Scientist: The target is bacterial ketosteroid isomerase: MHNDLQLIKDLYAAAEGKTLDVEKFVSFFAEDAYVRNVPAEVEFRGADIATVASSMATAFPDVHRELFSTYVTDGVVIVELAIRGTHKGDLVTPTGIIPPTGKTIDVPCCDVFHIEDGKVVSFHCYNAASIMQQQLSRPD

The starting antibody Fv is: VH: QVQLQESGPGLVKPSETLSLTCTVSGFPVSVNLLHWVRQAPGKGLEWLGVILPAEVTFYNTPFTSRLTISVDTSKNQFSLKLSSVTAADTAVYYCARSHDNAFDHWGQGTLVTVSS VL: EIVLTQSPDFQSVTPKEKVTITCRASQSVKDFLHWYQQKPDQSPKLLIKHATELESGIPSRFSGSGSGTDFTLTINSLEAEDAATYYCQQSKRWPVTFGQGTKLEIK

Modelled complex:
Amino acid sequence: MHNDLQLIKDLYAAAEGKTLDVEKFVSFFAEDAYVRNVPAEVEFRGADIATVASSMATAFPDVHRELFSTYVTDGVVIVELAIRGTHKGDLVTPTGIIPPTGKTIDVPCCDVFHIEDGKVVSFHCYNAASIMQQQLSRPD
Amino acid sequence: QVQLQESGPGLVKPSETLSLTCTVSGFPVSVNLLHWVRQAPGKGLEWLGVILPAEVTFYNTPFTSRLTISVDTSKNQFSLKLSSVTAADTAVYYCARSHDNAFDHWGQGTLVTVSS
Amino acid sequence: EIVLTQSPDFQSVTPKEKVTITCRASQSVKDFLHWYQQKPDQSPKLLIKHATELESGIPSRFSGSGSGTDFTLTINSLEAEDAATYYCQQSKRWPVTFGQGTKLEIK
């Protein structure tokens, strides 16, 4: 009955770098929810879920998520998207912090959301980390 | 060798603004969760607020109208301003970093006394 | 907000005895519960994170247990240097809250 797709669209809107609203972003998650950055092999739980949106916006203040395809089934939303932005701040990776390069990114991503009672209970981010690394390492 | 160090005036007059700075070394303030916690003499710990990456702040409810937390990334510092202070704001003020939800590094603390 | 209630508020203890401190949350915090030691005129020091995980550099006589709403910090074979005030803290949601503290003194 509730519109799971609209909930996820509102979640992405709260995470846009230029209109960042971290309190609203966190409000979409259930109490025991977690976010997994799958290629980084790291999870964010509890109060740390706030850093999912704020850390991305630090590295890419203009971060934008362009949604291409959405697939909705009973309590699951899957989104194919691109993560786009300009690398203007410190970026945390599994191997360290990458200082600003000034380079643009256009990173394919597939996000899988599980939703219960109008709240996200899990968010798995299958971002194309190798493509992002390649884009940030390119010669000018 | 992570270090946090509070600095600022130890005495503030009632109705004025309490202002403190935390100088950080060993990690960049831009990508960490940075908190202010205080402790009134003989009392327990009270969380004041946090500043997140992208300079996003959350304040404990009693302080939302009086508290400002900010960062200066060029100096690797973050600051506290608490306006309209009273004797009830007399406390030791700590800056701290959280990681994986726990406060793993604390400053030494600085006593601020609010008195005429 | 989530209220944490510690017990006891104060305990006079003998070296080499086992000491148990409890923390009760007003609602479930799952394992988002952490323990700190604060000696007089010092800043707090993290002992246990996520209810049971001993922080690096902390003596093995410290241990934590519990989940949900009921948590215990245990000091096996107390040492004189363990005289301090102990706080629990939850991190499940903001605002971050602390227990009122448990003060241990040596007899």
């Amino acid at each position: 009955m509730h519109n799971d797709l609209q909930l996820i669209k509102d979640l992405y809107a709260a995470a846009e770098g230029k209109t960042l609203d971290v309190e609203k972003f966190v409000s979409f998650f259930a109490e025991d929810a977690y976010v997994r950055n799958v290629p980084a092999e790291v999870e964010f739980r509890g109060a740390d879920i706030a850093t999912v949106a704020s850390s991305m916006a630090t590295a890419f203040p203009d971060v934008h998520r362009e949604l291409f395809s959405t697939y909705v089934t009973d309590g699951v939303v899957i989104v194919e998207l691109a993560i786009r932005g300009t690398h203007k701040g410190d970026l945390v990776t599994p191997t360290g912090i990458i200082p600003p390069t000034g380079k643009t990114i256009d990173v394919p991503c597939c996000d899988v959301f599980h939703i219960e009672d109008g709240k996200v209970v899990s968010f798995h981010c299958y971002n194309a980390a190798s493509i992002m690394q390649q884009q940030l390492s390119r010669p000018d | 060798q992570v270090q946090l160090q509070e600095s600022g005036p130890g005495l503030v007059k009632p109705s004025e603004t309490l202002s403190l700075t935390c100088t950080v070394s060993g990690f960049p303030v831009s990508v960490n969760l940075l908190h202010w916690v205080r402790q009134a003499p003989g009392k327990g710990l009270e969380w004041l607020g946090v500043i997140l990456p992208a300079e996003v702040t959350f304040y404990n409810t009693p302080f939302t109208s009086r508290l400002t937390i900010s960062v200066d990334t060029s100096k690797n510092q973050f600051s506290l301003k608490l306006s309209s202070v009273t004797a009830a704001d007399t406390a030791v003020y700590y800056c701290a970093r959280s990681h994986d939800n726990a406060f793993d590094h604390w400053g030494q603390g600085t006593l601020v006394t609010v008195s005429s | 907000e989530i209220v944490l209630t510690q017990s006891p508020d104060f305990q006079s203890v003998t070296p080499k005895e086992k000491v148990t401190i409890t923390c009760r949350a007003s609602q479930s915090v799952k394992d988002f519960l952490h323990w700190y030691q604060q000696k007089p005129d010092q800043s707090p020091k993290l002992l246990i994170k996520h209810a049971t995980e001993l922080e690096s550099g902390i003596p093995s006589r410290f241990s934590g247990s519990g989940s949900g709403t009921d948590f215990t910090l245990t000091i096996n074979s107390l040492e004189a240097e363990d005289a301090a005030t102990y706080y629990c803290q939850q991190s499940k949601r903001w605002p971050v809250t602390f227990g009122q503290g448990t003060k241990l003194e040596i007899k």

Colleague: Structures and outcomes here are computed, not measured, with each effect judged by how a prediction model scores the interface.

Scientist: Numbering each chain sequentially, with H: for heavy, L: for light and no prefix for the target, what does H:L33->Y + L:W94->L do?

Colleague: Predicted affinity falls sharply. In the starting design, H:L33 in CDR-H1 rests against T51, and L:W94 in CDR-L3 covers A47 and A50, all helical residues. The variant has no reliable binding geometry. Crowding at T51 or lost cover over the alanines could be responsible.

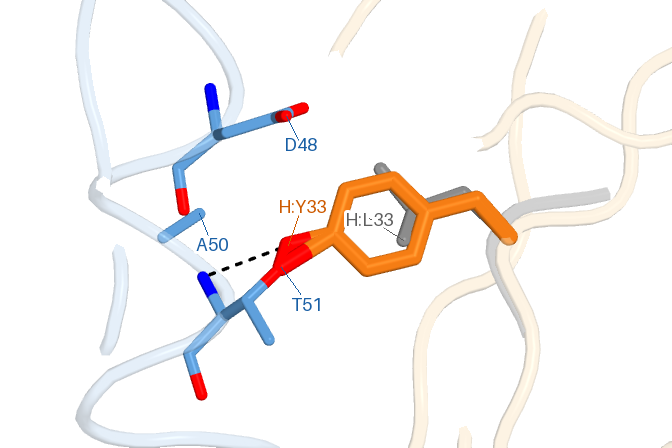
H:L33->Y is shown with the old side chain gray, the new one orange, and target residues D48, A50 and T51 blue. Throughout, dashed lines are the polar contacts of just the one model drawn; the text goes by what most predictions agree on, which may be fewer bonds.

Scientist: What about H:V31->Y in CDR-H1?

Colleague: It is far inferior by the score. The valine fits against D90 and V92, whereas the tyrosine variant cannot be placed with confidence. The site probably suits a compact side chain better than a large ring.

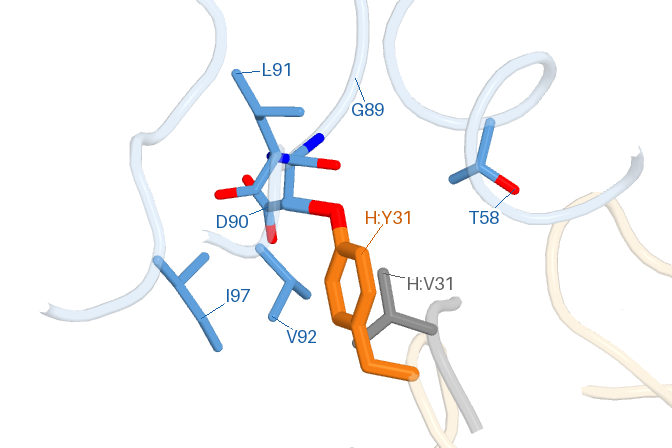
H:V31->Y appears with target residues including D90, V92 and I97.

Scientist: And H:L33->F on its own?

Colleague: The modelled interaction gets weaker. Leucine touches T51, but phenylalanine leaves the binding geometry uncertain. A broad, flat ring may fit poorly against this helix.

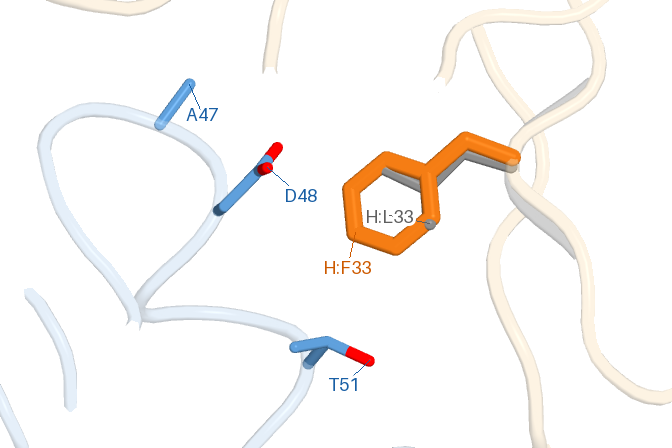
H:L33->F is shown beside target residues A47, D48 and T51.

Scientist: How does H:A54->N + L:F32->E fare?

Colleague: Predicted affinity drops a long way. H:A54 in CDR-H2 touches A57 and makes a backbone hydrogen bond to T58, while L:F32 in CDR-L1 lies over the loop at R45 and G46. The variant gives no dependable contacts. Asparagine may crowd the helix, or glutamate may replace the ring poorly despite the nearby arginine.

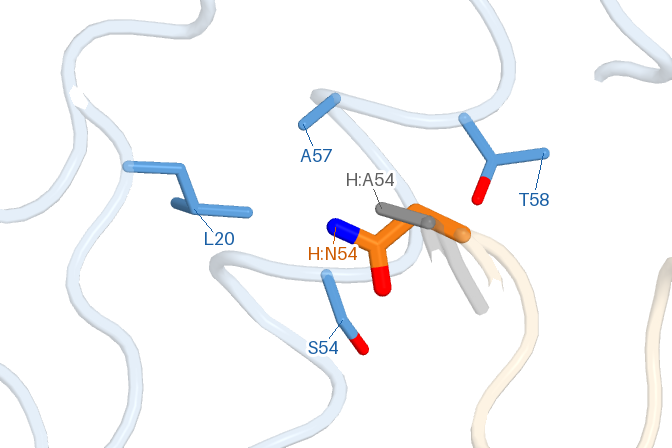
H:A54->N is drawn with target residues L20, S54, A57 and T58.

Scientist: What happens with L:K30->R in CDR-L1?

Colleague: It is about level by the score, so the lysine stays. Lysine sits near the similarly charged R45, whereas arginine rests against D32. That looks more comfortable, and the contacts don't explain why it brings no clear gain.

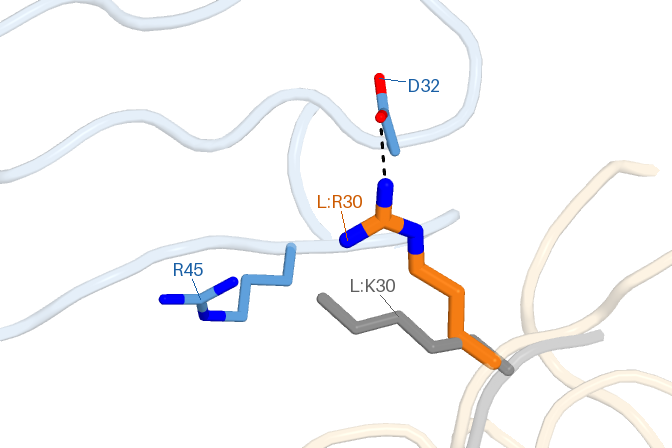
L:K30->R appears alongside target residues D32 and R45.

Scientist: The next round is H:A54->L + H:N101->H.

Colleague: The modelled interaction gets much weaker. H:N101 in CDR-H3 hydrogen bonds to the backbone of R45, and both touches D48 and forms a backbone hydrogen bond with it. The variant has no trustworthy placement. Histidine may upset that polar network, or leucine may be too large beside A57.

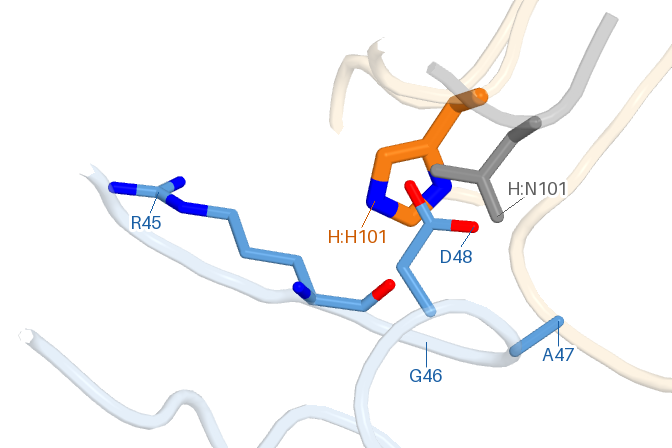
H:N101->H is shown with target residues R45 through D48.

Scientist: What does L:K92->R do in CDR-L3?

Colleague: Predicted affinity falls. The lysine lies against E31 and forms a salt bridge with it, while its backbone hydrogen bonds to that of A47. Arginine keeps the charge, yet the complex becomes uncertain, suggesting that shape matters here too.

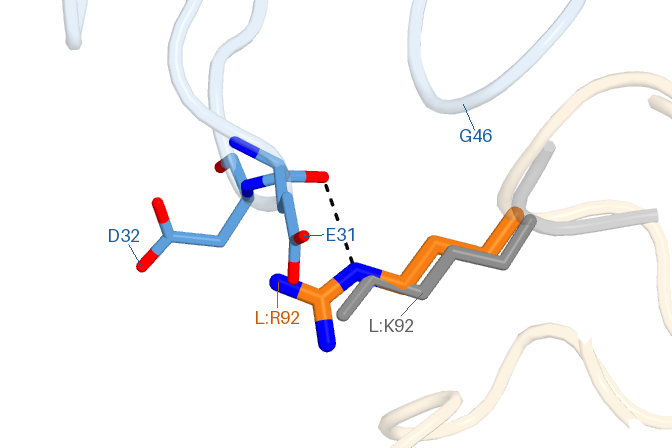
L:K92->R is drawn near target residues E31, D32 and G46.

Scientist: And H:L52->D in CDR-H2?

Colleague: By the score, it is greatly inferior. Leucine sits against A50 and S54, and no convincing arrangement emerges with aspartate. A plausible cost is stripping water from a charged group where neither neighbour offers an opposite charge.

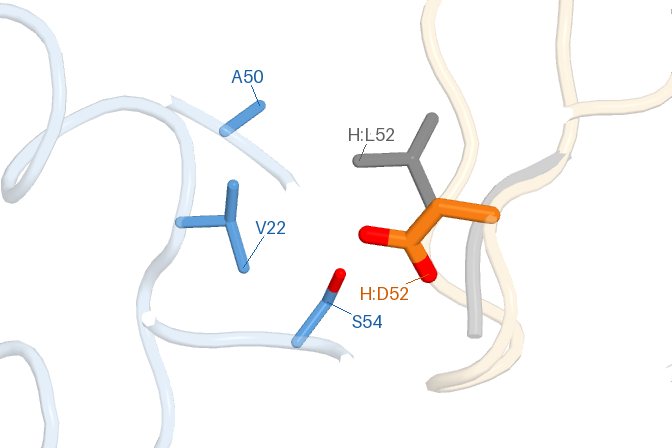
H:L52->D is overlaid on the earlier design's pose, with target residues V22, A50 and S54.

Scientist: How about H:S30->Q in CDR-H1?

Colleague: There is a large fall in predicted affinity. Serine hydrogen bonds to D90 in a target loop, while the glutamine variant's contacts are unresolved. Glutamine can also donate hydrogen bonds, but it may be too long for this spacing.

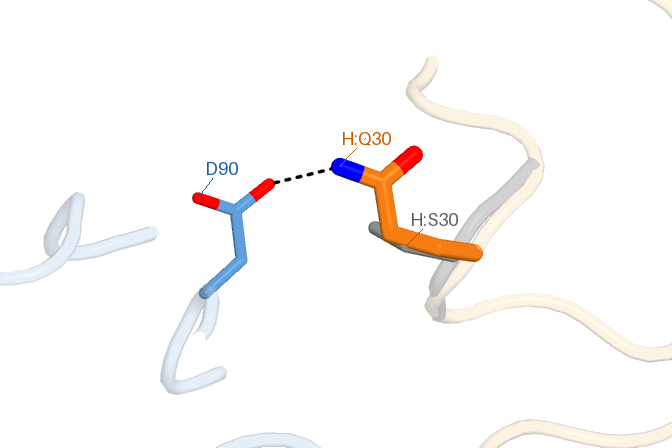
H:S30->Q appears beside target residue D90.

Scientist: What comes of H:L33->I?

Colleague: It is superior by the score and replaces the starting design as the running best. Isoleucine keeps the contact with T51. Elsewhere, H:P53 gains a backbone hydrogen bond to S54, and L:W94 loses contact with A50. Branching closer to the backbone, without the bulk of a ring, may let CDR-H2 settle better against the helix.

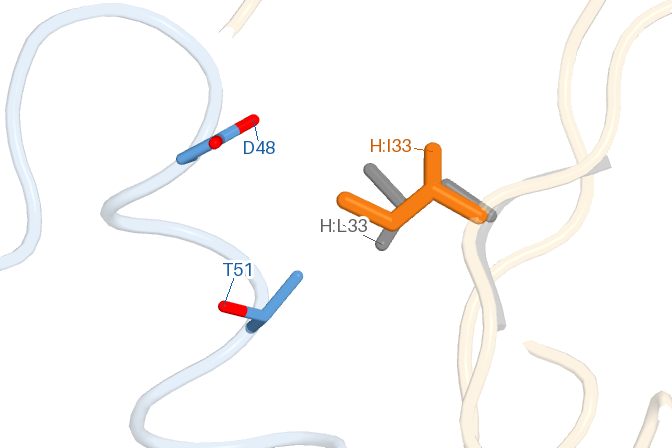
H:L33->I is shown with target residues D48 and T51.

Scientist: From there, what does H:V31->L + H:I33->T do?

Colleague: The modelled interaction weakens greatly. H:V31 meets D90 and V92, and H:I33 meets T51, but the variant cannot be positioned reliably. Leucine may overfill the first site. Threonine keeps isoleucine's branching but may be too small or polar for the second. This round cannot separate the two effects.

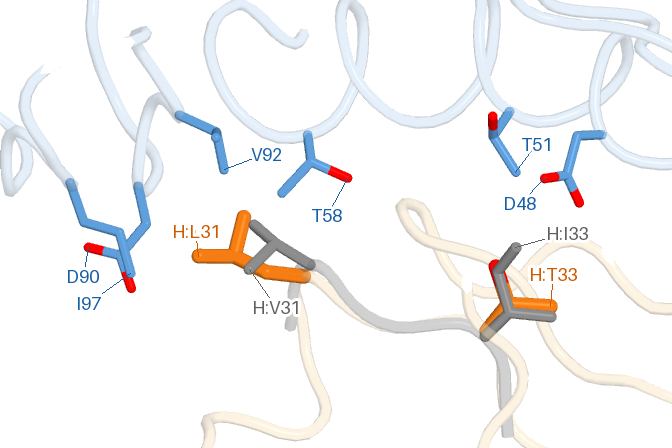
H:V31->L + H:I33->T is drawn with target residues including T51, D90 and V92.

Scientist: And H:P28->L + L:S91->Y?

Colleague: Predicted affinity rises, and both mutations join the running best. In CDR-H1, leucine touches I97 as proline does. In CDR-L3, tyrosine rests against A47, replacing serine's backbone-to-backbone hydrogen bond with that residue. H:D100 also gains a backbone hydrogen bond to D48, and L:W94 regains A50. Fuller nonpolar packing may explain the gain, but neither mutation can be credited alone.

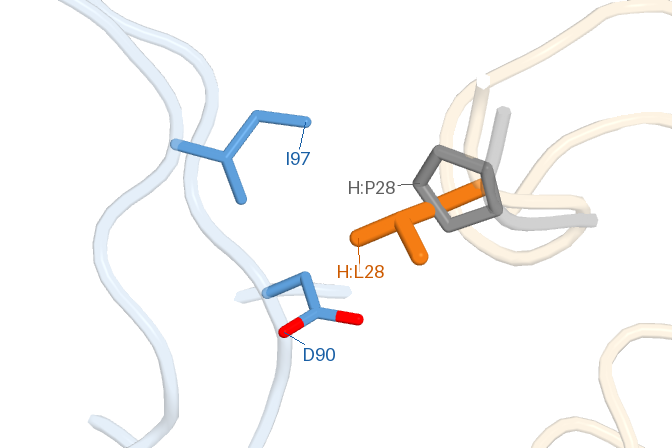
H:P28->L appears with target residues D90 and I97.

Scientist: What about H:V56->F in CDR-H2?

Colleague: It is inferior to the running best by the score. Valine touches V22, while phenylalanine reaches both V22 and E23, and H:L52 picks up contact with A50. These added contacts don't explain the loss, though a ring beside the charged E23 may carry a cost.

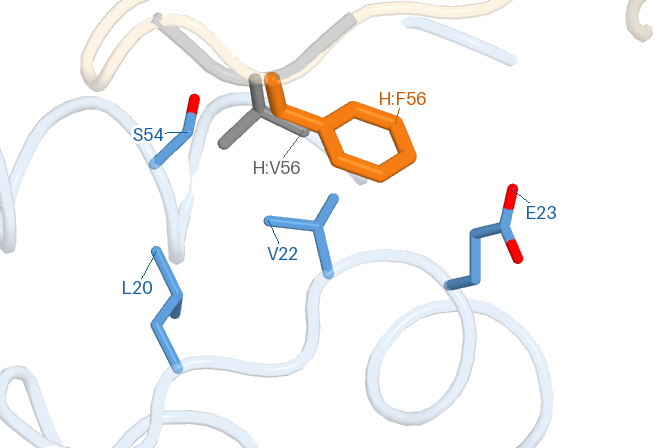
H:V56->F is shown among target residues L20, V22, E23 and S54.

Scientist: How does H:S30->V + H:A54->L turn out?

Colleague: Predicted affinity falls steeply. Valine lacks the hydroxyl that serine offers D90, and leucine adds bulk where alanine sits close to S54, A57 and T58. Either could do the damage, but that is inference, since the variant's placement is uncertain.

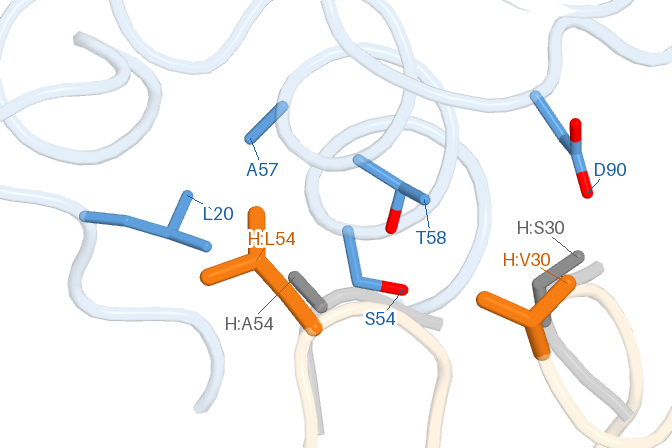
H:S30->V + H:A54->L is drawn with target residues including S54, A57, T58 and D90.

Scientist: What is the effect of L:F32->W + L:Y91->D?

Colleague: The modelled interaction gets weaker. Tryptophan still covers R45 and G46. Aspartate trades tyrosine's packing against A47 for a hydrogen bond between backbones, and puts a negative charge near D48. H:D100 loses its backbone hydrogen bond to D48, H:N101 its packing there, and H:A54 its contact with A57. Repulsion from D48 is a plausible cause, though the larger ring may contribute.

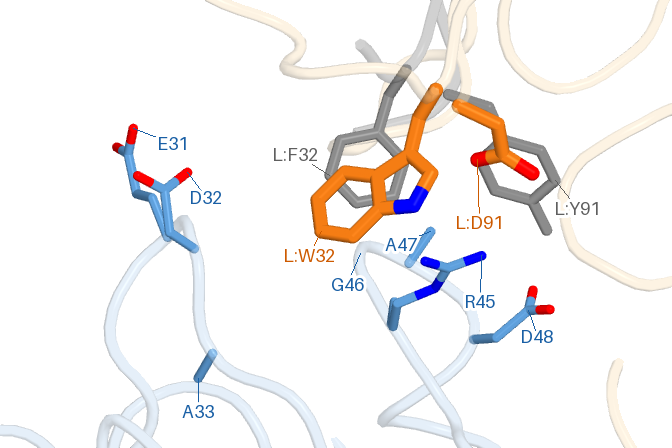
L:F32->W + L:Y91->D appears with target residues including R45, G46, A47 and D48.

Scientist: And L:F32->T + L:Y91->R?

Colleague: That pair is far inferior by the score. Arginine keeps contact with A47 and forms a salt bridge with D48, but threonine makes no consistent contact in place of the ring. H:N101 loses its hydrogen bond to R45 and its packing against D48. H:D100 loses its backbone hydrogen bond to D48 and now has its charge close to that acid. The salt bridge apparently cannot offset these changes.

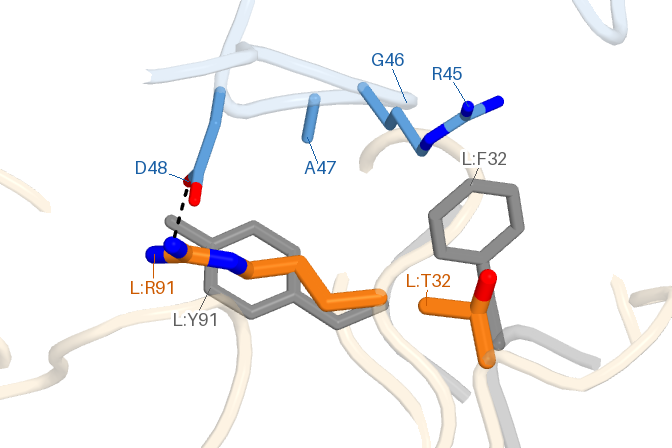
L:F32->T + L:Y91->R is shown with target residues R45 through D48.

Scientist: Which design is best overall?

Colleague: The one carrying H:P28->L + H:L33->I + L:S91->Y. It is far superior to the start by the score, and its interface is predicted with moderate confidence. Its sequence is: VH: QVQLQESGPGLVKPSETLSLTCTVSGFLVSVNILHWVRQAPGKGLEWLGVILPAEVTFYNTPFTSRLTISVDTSKNQFSLKLSSVTAADTAVYYCARSHDNAFDHWGQGTLVTVSS VL: EIVLTQSPDFQSVTPKEKVTITCRASQSVKDFLHWYQQKPDQSPKLLIKHATELESGIPSRFSGSGSGTDFTLTINSLEAEDAATYYCQQYKRWPVTFGQGTKLEIK

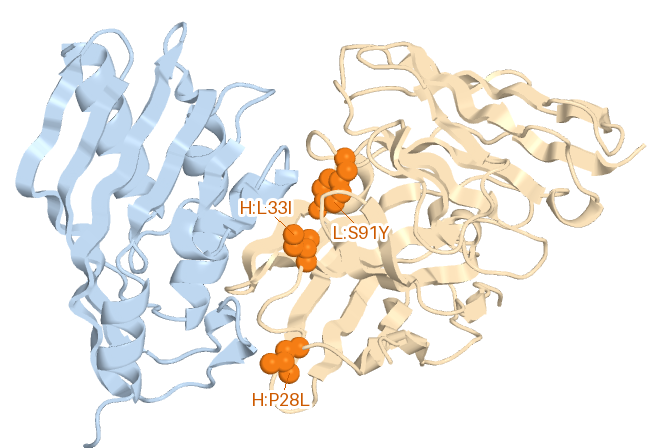
The whole final complex shows the target in pale blue and the binder in pale orange, with H:L28, H:I33 and L:Y91 as orange spheres.

Scientist: So what does this target want from a binder?

Colleague: Along the helical surface, the predictions favor compact nonpolar side chains: H:I33 against T51, H:P53 and H:A54 around S54 to T58, and H:V56 against V22, beside H:F58. At the neighbouring patch, they favor a short hydrogen bond donor, H:S30, for D90, with aliphatic H:V31 and H:L28 meeting V92 and I97.

From R45 to A50, they favor aromatic cover from L:F32, L:Y91 and L:W94, together with hydrogen bonds from H:D100 and H:N101. L:K92 and L:R93 supply positive charge for E31. The evidence for H:L28 and L:Y91 comes only as a pair.

Single mutations argue against aromatic rings at H:31, H:33 and H:56, glutamine at H:30, aspartate at H:52 and arginine at L:92. Paired mutations suggest, less firmly, avoiding a larger residue at H:54, a charge at L:91 or loss of the ring at L:32. Overall, the predictions favor refining the fit while preserving the hydrogen bonds around R45 and D48.